# Tuning a minibinder against a response regulator receiver domain

The binder covers one face of a helix and a neighbouring loop on its target, a response regulator receiver domain protein from Bacteriovoracales. The helix presents a largely nonpolar strip with charged residues at one end, while the loop offers exposed backbone.

Target sequence: MKIKKLFFLSNNQMMITAIEALGREVGGDFFTLSNEEEAFHFIRDIVPEVILLDLSTITSDTIGKIESEFCQNIPVVQLVTKGEEGAQRVIEAPLDIANLLSNLDRICGDFNGEG

Starting sequence of the 70-residue minibinder: SRKFARYLAALEGGTEEELNRAPRDVLDDILADAAEARKAGDDVSTQEVLRALQEALDIFQDALLRLKRQ

Backbone model:
């Protein structure tokens, strides 16, 4: 089943613009924020199917806290710079919009059962 | 799209201000062009639109990297 609700936390305006455009094209609820403090209540309110975190622009403290609070119920995927080590679920920059959703489906499939 | 080619020509100036504004305008135009074509009965696939979005982003990312390294 394809992802319909995605949350992206980043301060990279080009990536934010790309994620928003992708959501408009596929008819998904793709939410973006740059405010790390607001992210927590926002995630609790919208309950996305996947959380995507931009490690290049978001503090490691916030990354860790989001994973600690949400990873049992929502898959958390990290967007990392090429060549850097990441967590168990990672996507390497640069952002590949054409394949993002299929890659997220594959990466997160064992979390919710592959459709 | 011809609007996409027009935006690419405008980006040859390469100013940081234009690069910060242009991505949103170009992606919005790609989406608007697709919506108009679909209303006219054209079968514009999602993959075609996503490829167009990706090509625009690649151009902007490359242009931005060149500016920051200079």
């Amino acid at each position: 089943m394809k992802i319909k609700k995605l949350f992206f936390l980043s301060n990279n305006q080009m990536m934010i613009t790309a994620i928003e455009a992708l959501g408009r094209e596929v008819g998904g609820d793709f939410f973006t924020l740059s405010n790390e403090e607001e992210a927590f209540h926002f995630i609790r309110d919208i309950v996305p199917e996947v959380i995507l975190l931009d490690l290049s622009t978001i503090t490691s403290d916030t990354i860790g806290k989001i994973e600690s609070e949400f990873c049992q119920n929502i898959p958390v995927v990290q967007l990392v710079t090429k060549g850097e080590e990441g967590a168990q679920r990672v996507i390497e920059a640069p952002l590949d919009i054409a394949n993002l959703l299929s890659n997220l489906d594959r990466i997160c499939g064992d979390f919710n059962g592959e459709g | 799209s011809r609007k996409f080619a027009r935006y690419l020509a405008a980006l040859e100036g390469g100013t940081e201000e234009e690069l910060n504004r242009a991505p949103r305008d170009v992606l919005d135009d790609i989406l608007a062009d697709a919506a108009e074509a679909r209303k006219a009965g054209d079968d514009v696939s999602t993959q075609e639109v996503l490829r167009a979005l990706q090509e625009a982003l690649d151009i902007f990312q490359d242009a931005l990297l060149r500016l920051k390294r200079q």

The binder lays its helices 2 and 3 against the target helix, from M14 to E25, and helix 3 also reaches the target loop around L95 to A98. All structures and binding effects described here come from computation, not measurement.

Each mutant is made from the best design so far, called the incumbent, and compared with it. Both chains start with an R24, so watch which one is meant.

## 1. Q47A

What happens when Q47, in binder helix 3, is trimmed to alanine?

Result: The mutation is predicted to be neutral, and the starting design stays. The glutamine only grazes target A98, and alanine has no lasting contact, so there is probably little to lose.

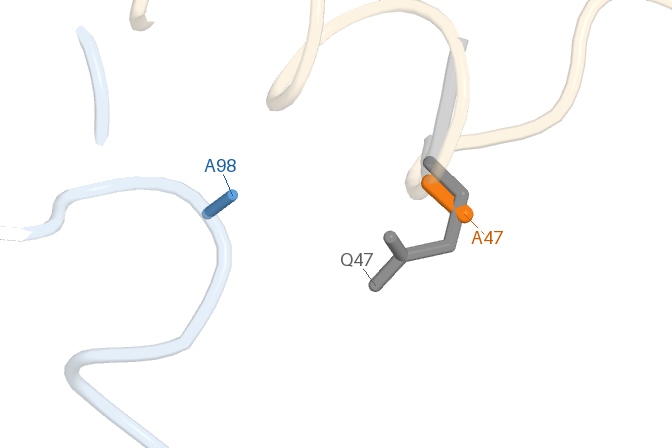
Binder mutation Q47A near target A98, with the old side chain in gray, the new one in orange and the target in blue. Here and below, any dashes link polar atoms that lie close in one sampled model; the text counts only contacts that most of the models share.

## 2. L50D+F60G

How does helix 3 respond to aspartate and glycine in place of two hydrophobic residues?

Result: The pair is expected to reduce affinity greatly and is dropped. In the incumbent, L50 rests against target L22, E25 and A98, and F60 against M14. The mutant cannot be placed reliably on the target. A buried carboxylate beside E25 or a helix-loosening glycine could each be responsible.

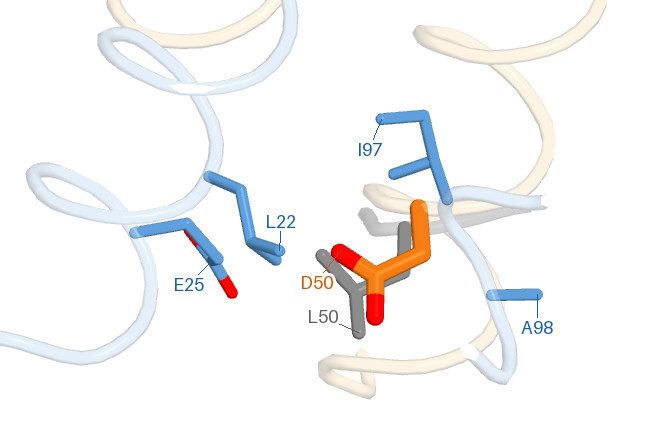
L50D with target L22, E25, I97 and A98.

## 3. R24S

What does serine do in place of the binder's R24, in helix 2?

Result: The prediction is essentially unchanged, so arginine remains. It hydrogen-bonds to target T17 and forms a salt bridge with E20, whereas serine merely brushes T17. Those polar links apparently add little net benefit.

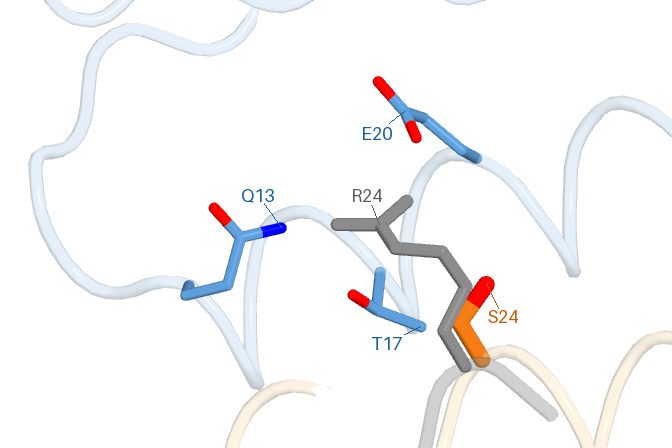
Binder R24S with target Q13, T17 and E20.

## 4. Q47M+L50Q

What if helix 3 becomes less polar at position 47 and more polar at 50?

Result: This mutant comes out behind in the prediction and is set aside. M47 skims target A98 as glutamine did. Q50 still meets target L22 and A98 but loses leucine's contact with E25. Together with mutant 2, this suggests that position 50 prefers a hydrophobic residue, though neither isolates it.

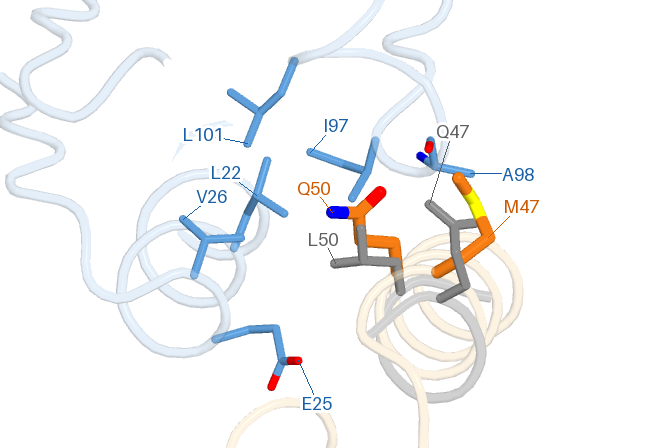
Q47M+L50Q with target L22, E25, V26, I97, A98 and L101.

## 5. R38H

How does histidine compare with arginine at position 38 of helix 2?

Result: The predicted effect is negative, and R38 stays. Arginine forms a salt bridge with target E25, while histidine makes no persistent contact. It is probably too short, and too seldom charged, to substitute.

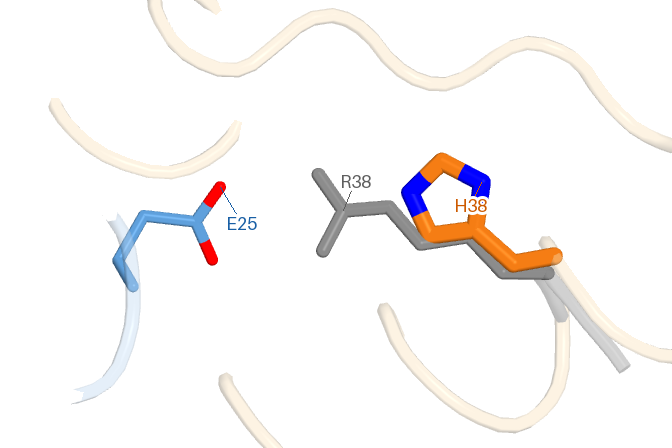
R38H with target E25.

## 6. F60Y

What follows from adding a hydroxyl to the ring of F60 in helix 3?

Result: Tyrosine is predicted to be deleterious and is not kept. Both rings lie against target M14. Elsewhere, binder Q54 trades a backbone hydrogen bond at target L95 for one at A98, and binder L57 gains contact with I97. These shifts do not clearly explain the loss.

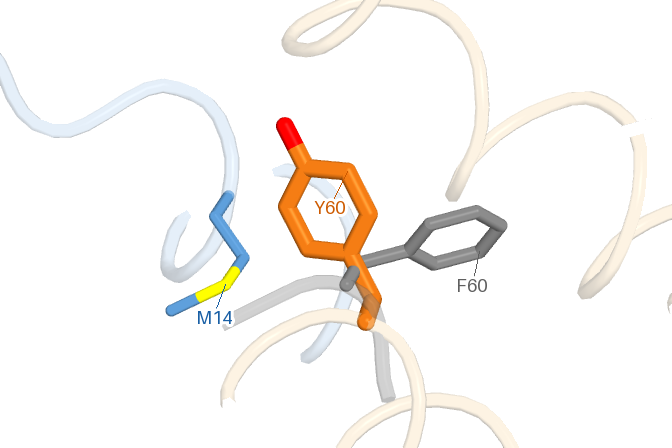
F60Y with target M14.

## 7. A9G+Q61H

What comes of a glycine in helix 1 together with a histidine in helix 3?

Result: The pair is expected to enhance affinity and becomes the incumbent. Position 9 stays clear of the target, and H61 touches target M14 more lightly than glutamine did, while binder L57 gains contact with I97. That contact also appeared in mutant 6, so the cause remains unclear.

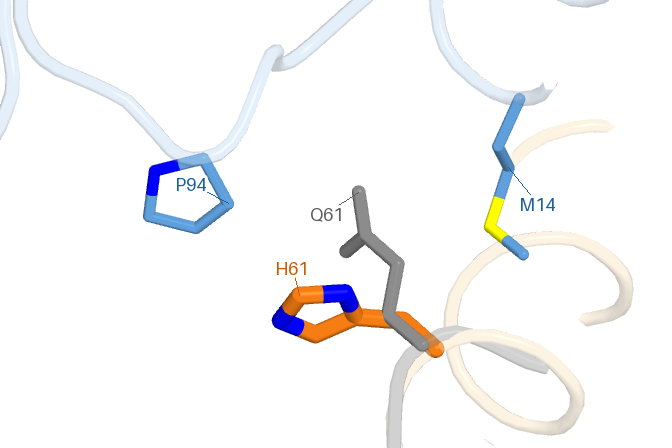
Q61H with target M14 and P94.

## 8. D28L+Q47S

How do leucine at 28 in helix 2 and serine at 47 in helix 3 fare?

Result: They come out behind in the prediction and are discarded. L28 leans on target R24 but cannot reproduce aspartate's salt bridge to it, and S47 loses a faint touch on A98. Since shortening position 47 was neutral earlier, the missing charge pair is the likelier cause.

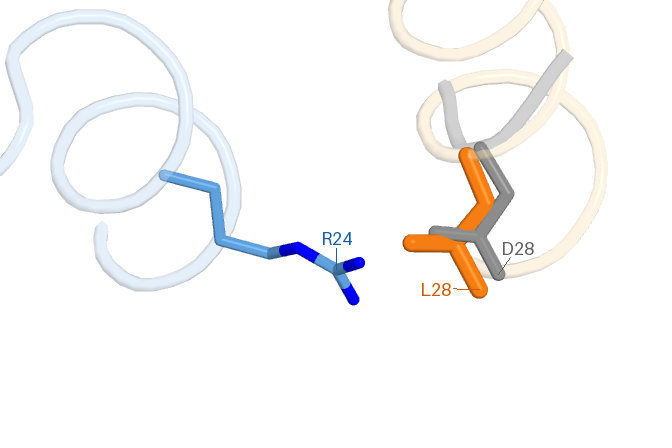
D28L with target R24.

## 9. V49H

What happens when histidine replaces V49 in helix 3?

Result: The predicted effect is strongly negative, so valine stays. V49 sits against target E25, and the mutant yields no trustworthy bound arrangement. A bulky polar ring may simply not fit there.

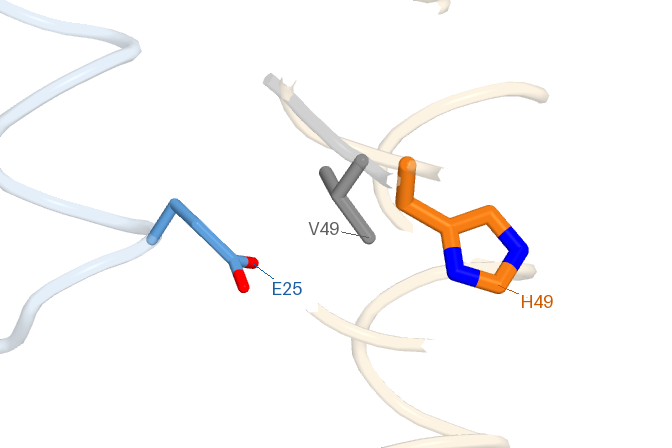
V49H laid onto the earlier design's pose, with target E25.

## 10. R24K+L64E

What about lysine at binder position 24, with glutamate at 64 late in helix 3?

Result: This combination is expected to reduce affinity and is not adopted. K24 rests on target T17 but lacks arginine's hydrogen bond and E20 salt bridge, and it lies near the like charge of target R24. E64 gives up leucine's light contact with target M14. Either change could contribute.

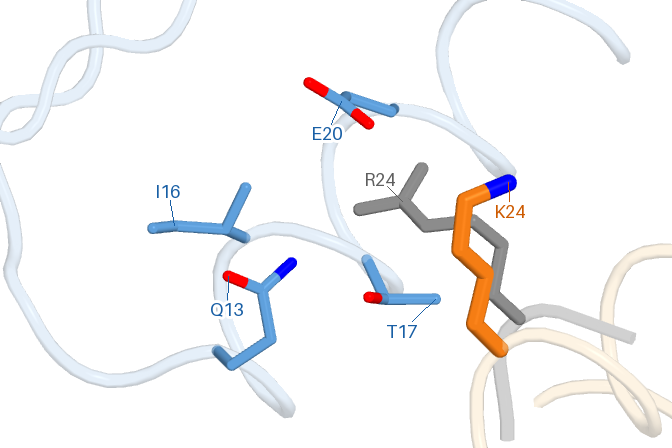
Binder R24K with target Q13, I16, T17 and E20.

## 11. R38H+V49R

What if histidine replaces arginine at 38 in helix 2 while an arginine appears at 49 in helix 3?

Result: The mutant falls far behind in the prediction, leaving the incumbent in place. Both original residues contact target E25, and no dependable complex emerges without them. R38H was already unfavorable alone, and crowding at 49 plausibly adds to the damage.

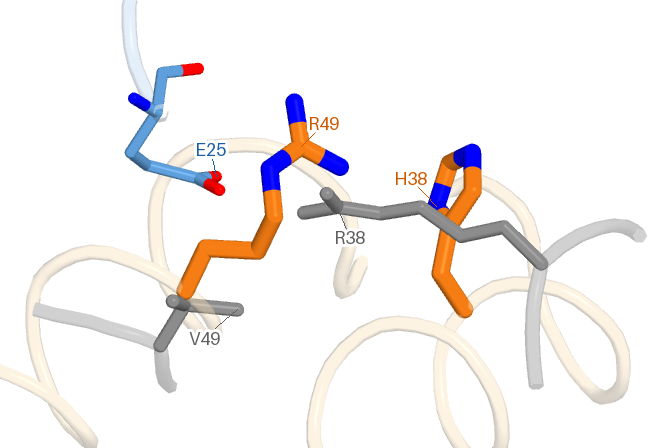
R38H+V49R laid onto the earlier design's pose, with target E25.

## 12. L31M

How does methionine behave in place of L31, midway along helix 2?

Result: It is predicted to be highly deleterious, and leucine is retained. L31 contacts target A21, R24 and E25, whereas methionine misses R24. Binder L27 also shifts from target A21 to A18, L50 loses E25, and L53 loses I97. A seemingly conservative swap appears to unsettle packing across both binder helices.

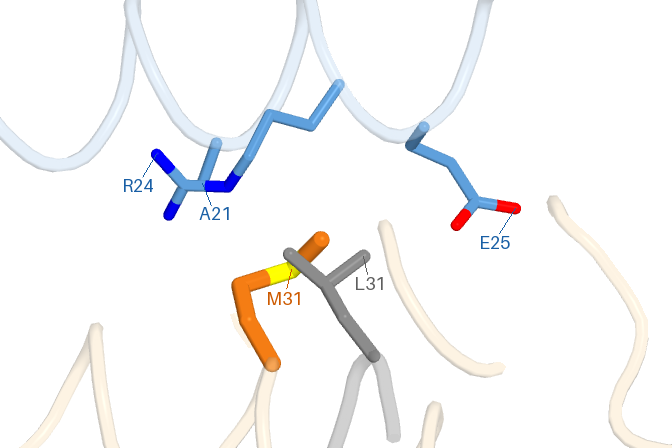
L31M with target A21, R24 and E25.

## 13. L31Q+H61Y

And what of glutamine at that same position, with tyrosine at 61 in helix 3?

Result: The pair is predicted to be neutral and is not carried forward. Q31 loses target E25 but stays against A21 and R24, hydrogen-bonding to the A21 backbone and to R24. Y61, like histidine, only skims target M14. The new bonds may offset lost packing, suggesting that fit matters more at 31 than hydrophobicity alone.

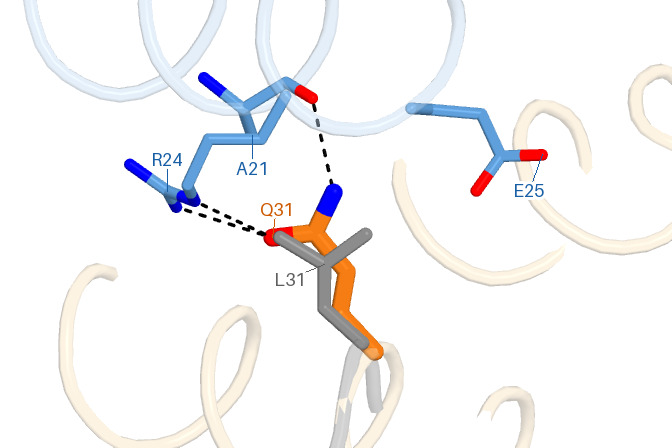
L31Q with target A21, R24 and E25.

## 14. R24K+R51D

What happens when lysine at binder position 24 is paired with a charge reversal at 51 in helix 3?

Result: The predicted effect is positive, and both mutations join the incumbent. K24 again trades arginine's polar links for contact with target T17, close to target R24. D51 just reaches target A98, where arginine had no stable contact. The contrast with mutant 10 points to the partner mutations, but the contacts do not explain the gain.

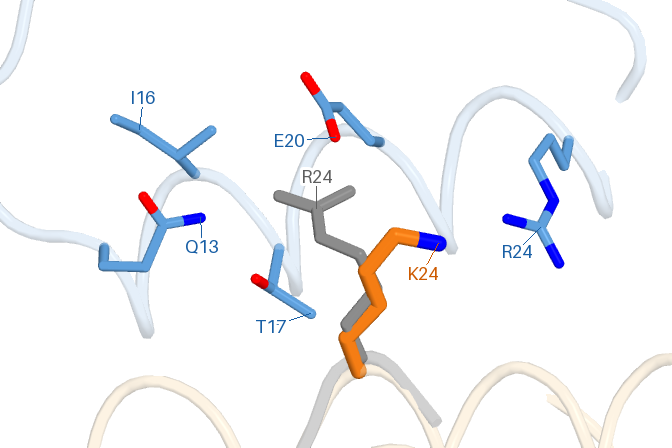
Binder R24K with target Q13, I16, T17, E20 and R24.

## 15. P23L

What does leucine do in place of P23, early in helix 2?

Result: It is predicted to be beneficial, giving a new incumbent. Proline contacts target M14, while leucine spans M14 and T17. Binder N20 now meets target Q13, and Q54 adds packing on I97 and a hydrogen bond to the A98 backbone, although binder Q47 and L57 lose loop contacts. Fuller coverage of the target helix is a plausible reason.

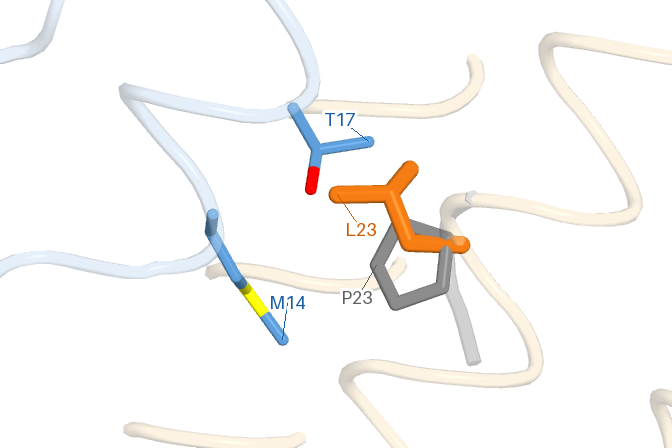
P23L with target M14 and T17.

## 16. K24R+Q54N

What if binder position 24 returns to arginine while Q54 in helix 3 shortens to asparagine?

Result: The mutant comes out level in the prediction, so the incumbent holds. Arginine rests on target T17 as lysine does. N54 keeps the loop packing and the hydrogen bond to the I97 backbone, but not those to L95 and A98. Binder Q47 picks up the A98 bond, perhaps compensating.

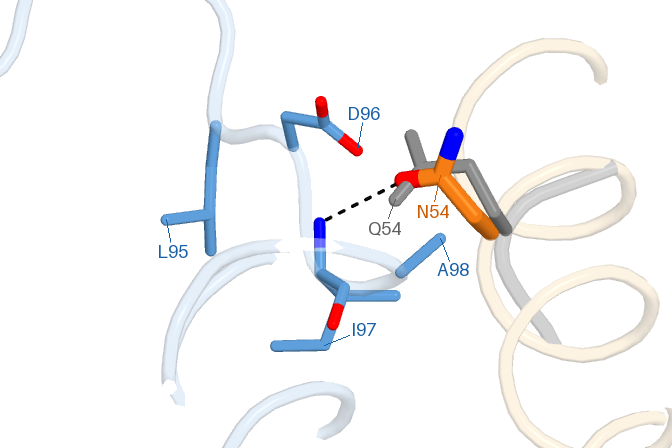
Q54N with target L95, D96, I97 and A98.

## 17. E12A+H61S

How do smaller side chains at 12 in helix 1 and 61 in helix 3 affect the design?

Result: Affinity is expected to stay about the same, and neither is kept. Position 12 makes no regular target contact either way, and serine, like histidine, only grazes target M14. Both positions seem peripheral.

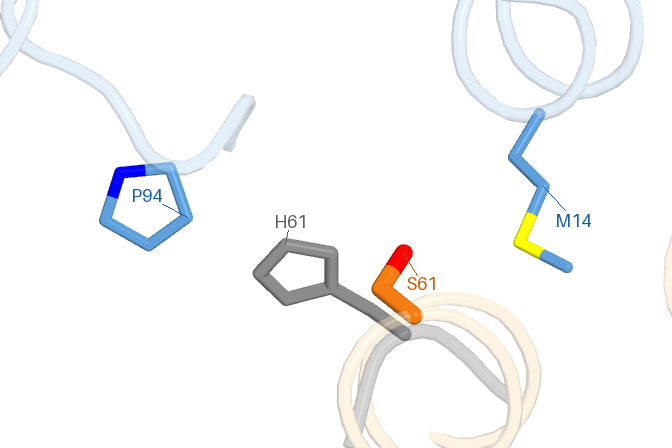
H61S with target M14 and P94.

## What the target wants

The best design is mutant 15, which carries A9G+P23L+R24K+R51D+Q61H. It comes out far ahead of the start in the prediction, with a confidently modelled interface.

Final sequence: SRKFARYLGALEGGTEEELNRALKDVLDDILADAAEARKAGDDVSTQEVLDALQEALDIFHDALLRLKRQ

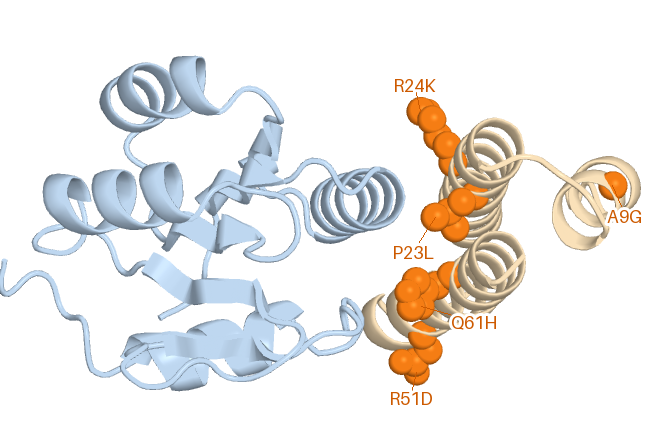
The final complex, with the target in pale blue, the binder in pale orange and side chains that differ from the start as orange spheres.

The predictions favor a hydrophobic stripe along the target helix. Binder L23, L57, F60 and L64 surround target M14, while L27, L31 and L53 cover A21 and L50 meets L22. Leucine at 23 is the one gain traced to a single mutation.

At the charged end, they favor complementary partners: aspartate at 28 for target R24 and arginine at 38 for target E25, with T46 hydrogen-bonding to E25 and a compact valine at 49 beside it. An amide side chain at 54 engages the loop backbone, while binder positions 24, 47 and 61 appear more tolerant.

The predictions disfavor bulky polar residues at 49, loss of either of those salt bridges and, probably, polar residues at 50. Even close substitutes call for care: methionine at 31 and tyrosine at 60 are both expected to reduce affinity.